Researcher: The target is an HTH luxR-type domain-containing protein from Actinomycetes: MQGSSARLTEQELNVARLAREGLTNRDIGARLFISARTAEYHLRKVFTKLGIRGRAELKTALAELDSEAR

The starting binder is a nanobody, numbered sequentially along its chain: QVQLVESGGGLVQAGGSLRLSCAASGFTHKIFGMRWYRQAPGKEREWVAAIFVRSGGTYYADSVKGRFTISRDNAKNTVYLQMNSLKPEDTAVYYCNVLSISRELIIDNYWGQGTQVTVSA

Folding the sequences together gives this model.
Amino acid sequence: MQGSSARLTEQELNVARLAREGLTNRDIGARLFISARTAEYHLRKVFTKLGIRGRAELKTALAELDSEAR
Amino acid sequence: QVQLVESGGGLVQAGGSLRLSCAASGFTHKIFGMRWYRQAPGKEREWVAAIFVRSGGTYYADSVKGRFTISRDNAKNTVYLQMNSLKPEDTAVYYCNVLSISRELIIDNYWGQGTQVTVSA
């Protein structure tokens, strides 16, 4: 069936992994030298690409991708 | 080629049950997650339930919690939606949705053609 394709970028993965560890958007921003708003933007794109609703599902979704090195 | 074959829809009285099935085949990349959505006439398509393939973790929309159960059969790449205590508000076309992922982290999103569920009062 016809579908869509989307690639998870390196920056999106960096943000998602920190969010999985419990960092707020502000803390993620400080860690990655981006704004809290930019971190939020990347997380929203991650949620859409992984087909999840938010942070509650993030740990499970990332484990499905790959659980190794951060 | 990827195929999603949905079945199990039909007409049922309020309070009744139906079991939907979606058989997935032809995937060359890992199936990442399997999901059910629904769309009632004149409304936007809404998420209903999800299951992650490796962990088996399940998630539900608030409107169906306690009534619907998503499950899968690993051997067949088949996802099910057991729908109990059906209400007229559950009337919709139900769509199977499957996400696959490549080693390059490209996520492909596939949709079935849908199966009609009609719940009469």

Modeller: Every structure and binding outcome here is a prediction, with no measurements behind it.

Researcher: The binder's CDR3 residue Ile106 rests against target Arg7, and its Asp108 hydrogen-bonds to target Ser5. Say whether threonine in place of Ile106, with histidine in place of Asp108, hurts or helps binding.

Modeller: Neither, by prediction, so the starting design stays. Thr106 only grazes target residues 5 to 7, and His108 leans on Ser5 without the hydrogen bond. Neither original side chain seems essential.

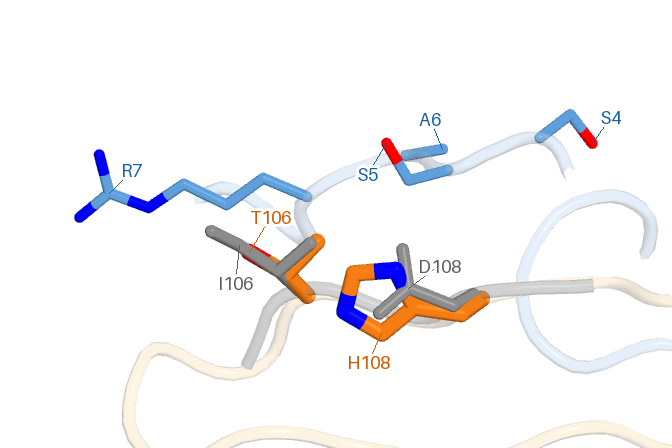
Threonine replaces Ile106 and histidine replaces Asp108 near target Ser5 and Arg7, with old side chains gray, new ones orange and target residues blue. These views use one predicted model apiece and draw its polar contacts as dashes; the description keeps to bonds found in a majority of the models.

Researcher: In the binder's CDR2, Phe52 lies against target Ile52, Thr60, Ala61 and Glu64. In CDR3, Leu105 pairs its backbone with target Leu8. Would binding be better or worse with valine in place of both?

Modeller: Far worse, apparently: the mutant has no reliable predicted placement. Valine may be too short to cover the ring's patch of target helix, though either mutation could be responsible.

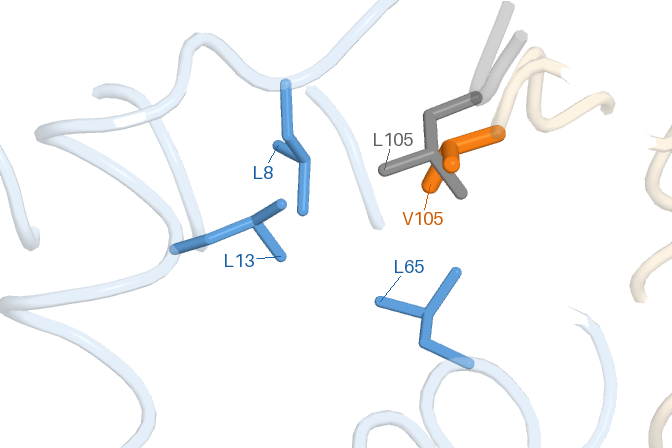
Valine replaces Leu105 near target Leu8, Leu13 and Leu65.

Researcher: The binder's Val53 and Gly56, in CDR2, just brush target Glu64. Tell me whether histidine in place of Val53, with isoleucine in place of Gly56, affects binding.

Modeller: It seems to: predicted binding weakens greatly, leaving no trustworthy arrangement. Larger side chains may crowd the helix, or the loop may need glycine's flexibility.

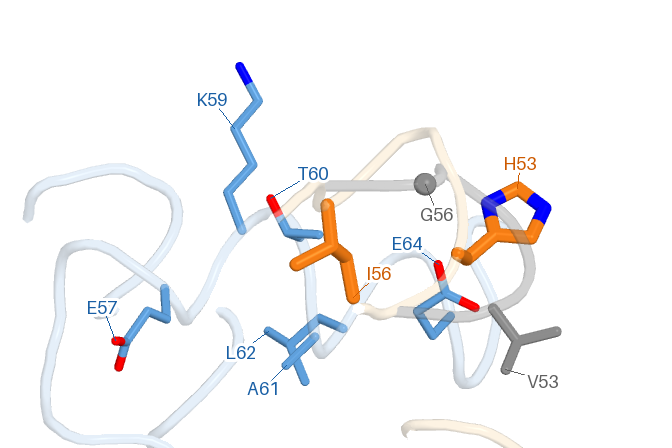
Histidine replaces Val53 and isoleucine replaces Gly56, overlaid on the earlier pose near target Thr60, Ala61 and Glu64.

Researcher: Does serine in place of the binder's Phe52, with valine in place of Ile101, leave binding intact? Phe52 covers that helical patch, and Ile101 in CDR3 touches target Leu65.

Modeller: No, predicted binding is badly impaired, and the complex is uncertain. Both mutations remove nonpolar surface, and suspicion falls again on losing the ring.

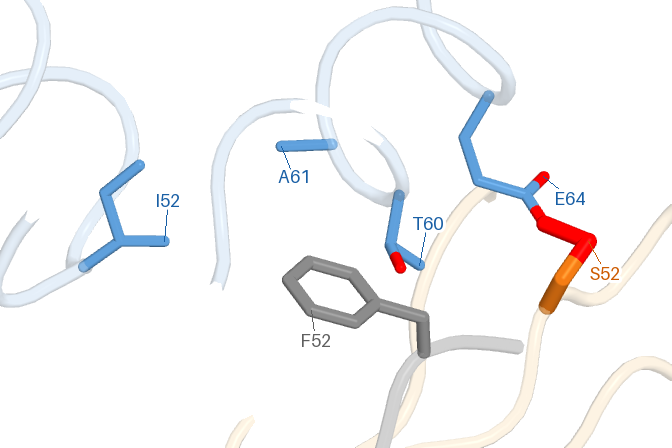
Serine replaces Phe52 near target Ile52, Thr60, Ala61 and Glu64.

Researcher: Take proline in place of the binder's Tyr59, tyrosine in place of Leu105 and histidine in place of Tyr110. Tyr59, in CDR2, contacts target Glu57 and hydrogen-bonds to Thr60; Leu105 pairs with target Leu8; Tyr110, in CDR3, touches target Met1. Is affinity intact?

Modeller: No, predicted affinity drops. Tyr105 adds contacts with target Leu13, Leu65 and Ala69, but Pro59 loses the Thr60 bond, His110 only skims target Gly3, and binder Ser55 loses a bond to target Glu64. Those losses probably outweigh the gain.

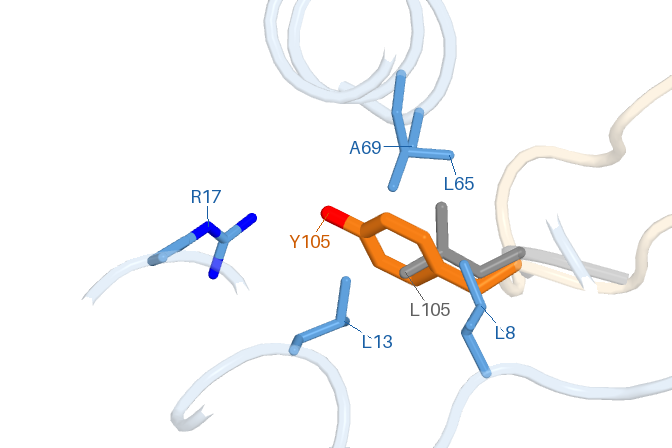
Tyrosine replaces Leu105 near target Leu13, Leu65 and Ala69.

Researcher: Assume tyrosine in place of the binder's Leu105 and histidine in place of Asp108, which bond to target Leu8 and Ser5 respectively. Is binding predicted to drop?

Modeller: No, it's predicted to rise, making this the best design so far. Both bonds persist, while Tyr105 reaches target Leu13, Leu65 and Ala69 and hydrogen-bonds to Arg17. Tyrosine plausibly suits this site by combining a nonpolar ring with a polar tip, though His108 may contribute.

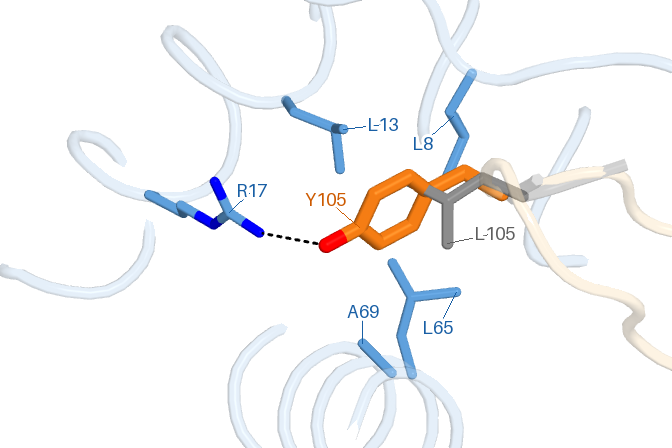
Tyrosine replaces Leu105 near target Leu13, Arg17 and Leu65.

Researcher: The binder's Ser55, in CDR2, hydrogen-bonds to target Glu64 through backbone and side chain. Say whether tyrosine in place of Ser55 hurts or helps, together with leucine in place of Tyr105, which fills the site by target Leu13 and Arg17.

Modeller: It hurts predicted binding. Tyr55 lies against target Ala63 and Glu64 but loses the side-chain bond, and Leu105 keeps only its backbone pairing. Either loss could matter.

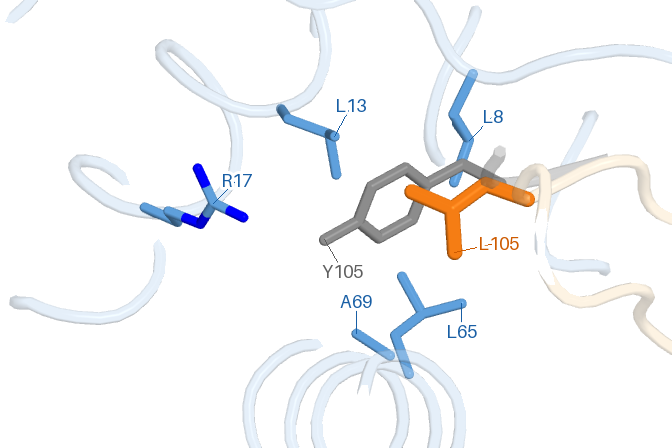
Leucine replaces Tyr105 near target Leu13, Arg17 and Leu65.

Researcher: Would binding be better or worse with leucine in place of the binder's Arg54, tryptophan in place of Tyr105 and asparagine in place of Tyr110? Arg54, in CDR2, bonds to target Glu64 and Ser67, Tyr105 occupies the Leu13 site, and Tyr110 touches target Gly3.

Modeller: Neither, it's predicted to be similar, so the mutations aren't kept. Trp105 loses the bond to target Arg17 but spreads onto Leu62 and Asp66. That may offset Leu54's lost hydrogen bonds, Asn110's faint contact and binder Phe32's reduced packing.

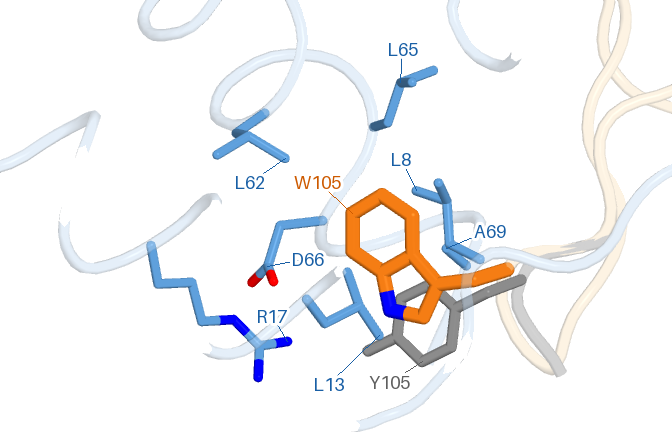
Tryptophan replaces Tyr105 near target Leu13, Leu62, Leu65 and Asp66.

Researcher: Tell me whether glutamine in place of the binder's Phe52, lysine in place of Tyr59 and tyrosine in place of Ile107 affect binding. The first two flank target Thr60; Ile107, in CDR3, pairs with target Ala6 and touches Leu8, Lys49 and Leu50.

Modeller: They seem to: predicted binding weakens sharply, with no dependable placement. CDR2 loses two rings and Tyr107 may be too bulky, but these effects can't be separated.

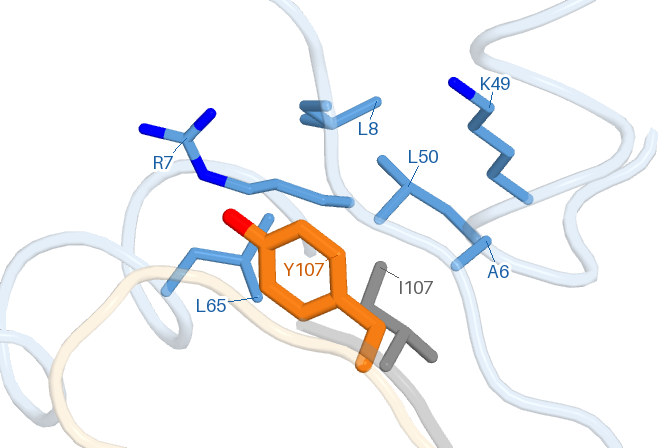
Tyrosine replaces Ile107 near target Leu8, Lys49 and Leu50.

Researcher: The binder's Arg54 bonds to target Glu64 and Ser67, and its CDR3 residue Leu99 touches target Leu50. Does lysine in place of Arg54, with serine in place of Leu99, leave binding intact?

Modeller: No, it impairs predicted binding. Lys54 preserves both bonds, whereas Ser99 makes no lasting contact, so the lost nonpolar packing is the likelier cause.

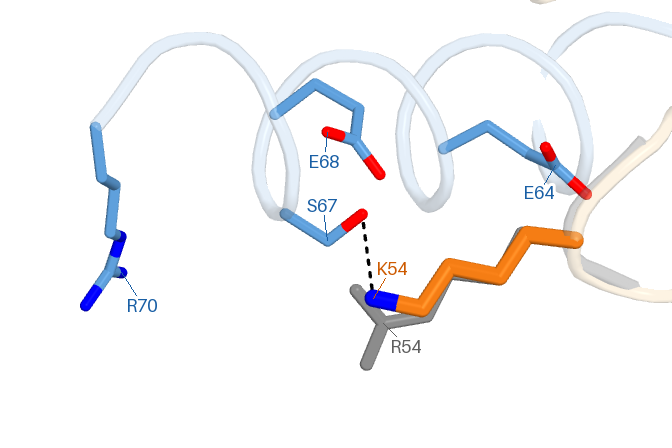
Lysine replaces Arg54 near target Glu64, Ser67 and Glu68.

Researcher: Does isoleucine in place of the binder's Leu99, beside target Leu50, with tyrosine in place of His108, which bonds to target Ser5, leave affinity intact?

Modeller: No, predicted affinity drops. Ile99 still meets Leu50, but Tyr108 touches Ser5 without bonding. The binder also loses side-chain bonds from Ser55 to target Glu64 and from Tyr105 to target Arg17, suggesting a subtly shifted fit.

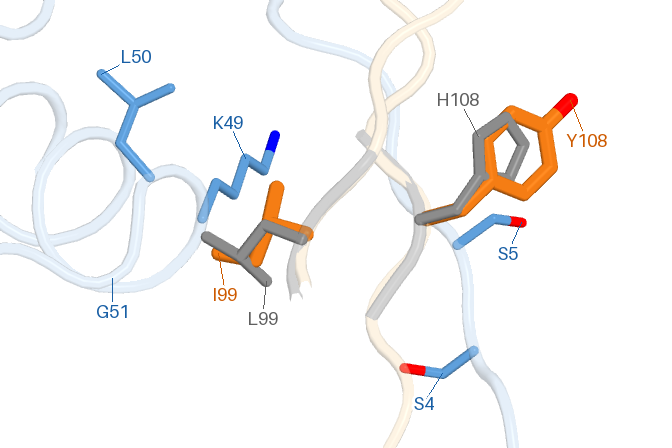
Isoleucine replaces Leu99 and tyrosine replaces His108 near target Leu50 and Ser5.

Researcher: Assume proline in place of the binder's Lys30 and valine in place of Ile107. Lys30, in CDR1, touches target Glu68; Ile107 pairs with target Ala6 and contacts Leu8, Lys49 and Leu50. Is binding predicted to drop?

Modeller: No, it's predicted to rise, and both mutations carry forward. Pro30 still touches Glu68, Val107 keeps only the backbone pairing, and binder Leu4 meets target Met1. The contacts don't readily explain the gain; proline might stiffen CDR1.

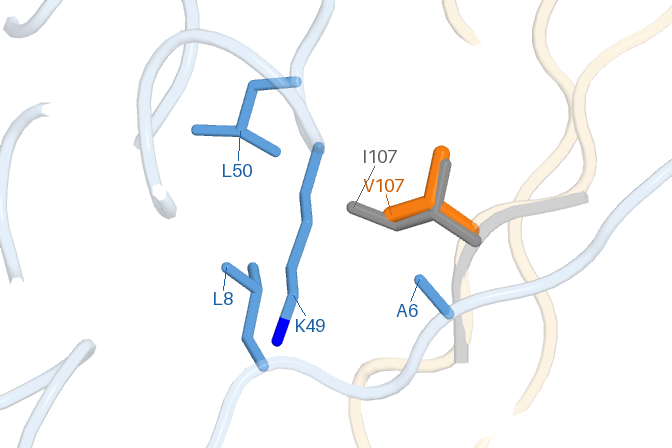
Valine replaces Ile107 near target Ala6, Leu8, Lys49 and Leu50.

Researcher: The binder's Arg35, in CDR1, touches target Gly51 and bonds to its backbone, while Gly57 in CDR2 has no regular contact. Say whether leucine in place of Arg35, with serine in place of Gly57, hurts or helps.

Modeller: It helps predicted binding, giving a new best design so far. Leu35 sits against Gly51, the binder's framework Trp47 now supplies the hydrogen bond, and Ser57 grazes target Thr60. Leucine may fit this loop without the cost of burying a charge.

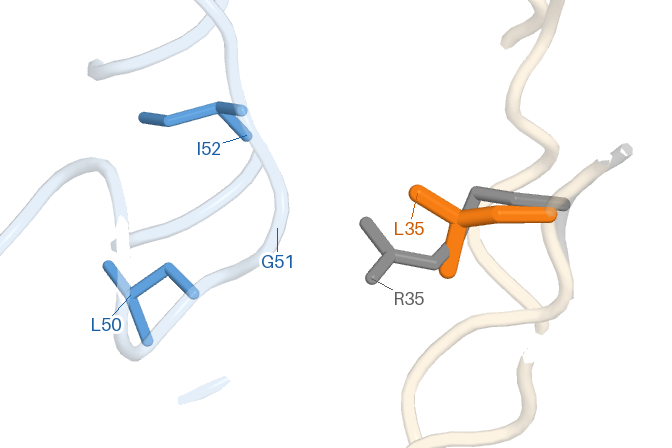
Leucine replaces Arg35 near target Leu50, Gly51 and Ile52.

Researcher: Would binding be better or worse with isoleucine in place of the binder's Gly33, glycine in place of Glu104 and threonine in place of Ile106? Gly33, in CDR1, has no persistent contact; Glu104, in CDR3, bonds through its backbone to target Arg7 and Ala69; Ile106 rests against Arg7.

Modeller: Better, by prediction, and all three are kept. Ile33 lightly touches target Leu50, Gly51 and Ile52, Gly104 retains the Ala69 bond, and Thr106 skims target residues 5 to 7. Ile33 might fill a nonpolar gap, but such light contacts leave the gain largely unexplained.

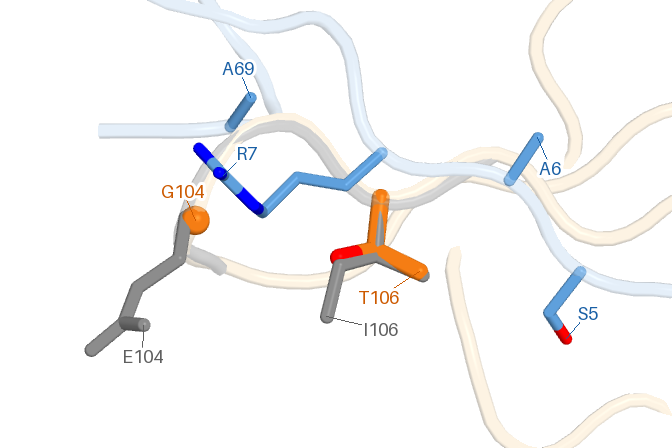
Glycine replaces Glu104 and threonine replaces Ile106 near target Arg7 and Ala69.

Researcher: Tell me whether glycine in place of the binder's Phe32, with isoleucine in place of both Leu99 and Thr106, affects binding. Phe32, in CDR1, contacts target Leu50, Ala61, Glu64 and Leu65; Leu99 meets Leu50; Thr106 grazes target Arg7.

Modeller: It seems to: predicted binding weakens. The isoleucines contact Leu50 and Arg7, but Gly32 scarcely reaches Glu64. Removing the ring probably leaves a hollow, though Ile99 appeared in an earlier weakened mutant too.

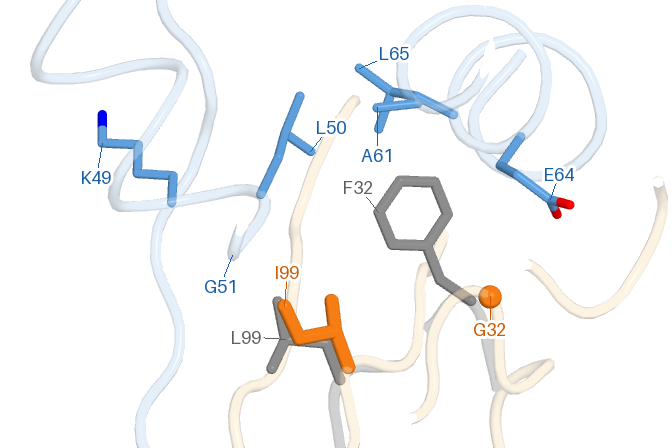
Glycine replaces Phe32 and isoleucine replaces Leu99 near target Leu50, Ala61 and Leu65.

Researcher: Take aspartate in place of the binder's Pro30, glutamate in place of Phe52 and tyrosine in place of Arg54. Pro30 touches target Glu68, Phe52 covers target Thr60, Ala61 and Glu64, and Arg54 contacts Glu64 and Ser67 and forms a salt bridge with Glu68. Is binding intact?

Modeller: No, predicted binding is severely impaired, with no credible complex. Adding two negative charges and removing a positive one beside an acidic helix probably causes repulsion, and the ring at 52 is gone again.

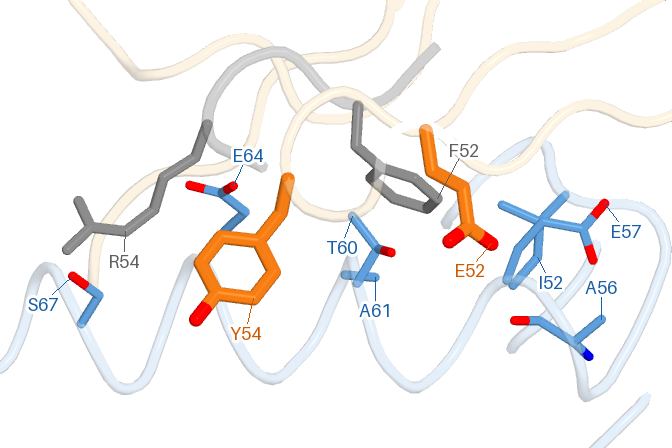
Glutamate replaces Phe52 and tyrosine replaces Arg54 near target Glu57, Thr60, Glu64 and Ser67.

Researcher: Which design is best overall?

Modeller: The one carrying Pro30, Ile33, Leu35, Ser57, Gly104, Tyr105, Thr106, Val107 and His108. It has a confidently modelled interface and is predicted to bind far better than the start: QVQLVESGGGLVQAGGSLRLSCAASGFTHPIFIMLWYRQAPGKEREWVAAIFVRSGSTYYADSVKGRFTISRDNAKNTVYLQMNSLKPEDTAVYYCNVLSISRGYTVHNYWGQGTQVTVSA

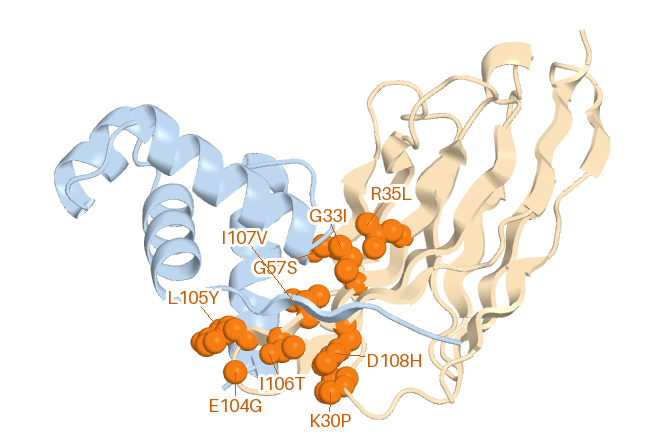
The final complex shows the target in pale blue, the binder in pale orange and side chains differing from the start as orange spheres.

Researcher: What does this target want from a binder?

Modeller: The predictions favor aromatic rings at binder positions 32 and 52, against the target helix around Ala61 and Glu64, and leucines at 99 and 35, beside target Leu50 and Gly51. They favor a large aromatic at 105, tyrosine or perhaps tryptophan, reaching target Leu13 and Leu65. CDR3 backbone bonds to target Ser4, Ala6 and Leu8 anchor the modelled interface, and small side chains suffice at 106 and 107. Binder Ser55 and Tyr59 supply hydroxyls to target Glu64 and Thr60.

They disfavor replacing Phe52 with small or polar residues, adding bulk at binder positions 53 and 56 together, and bringing negative charge near target Glu64 and Glu68. Every mutant combines mutations, so each single-position preference remains an inference.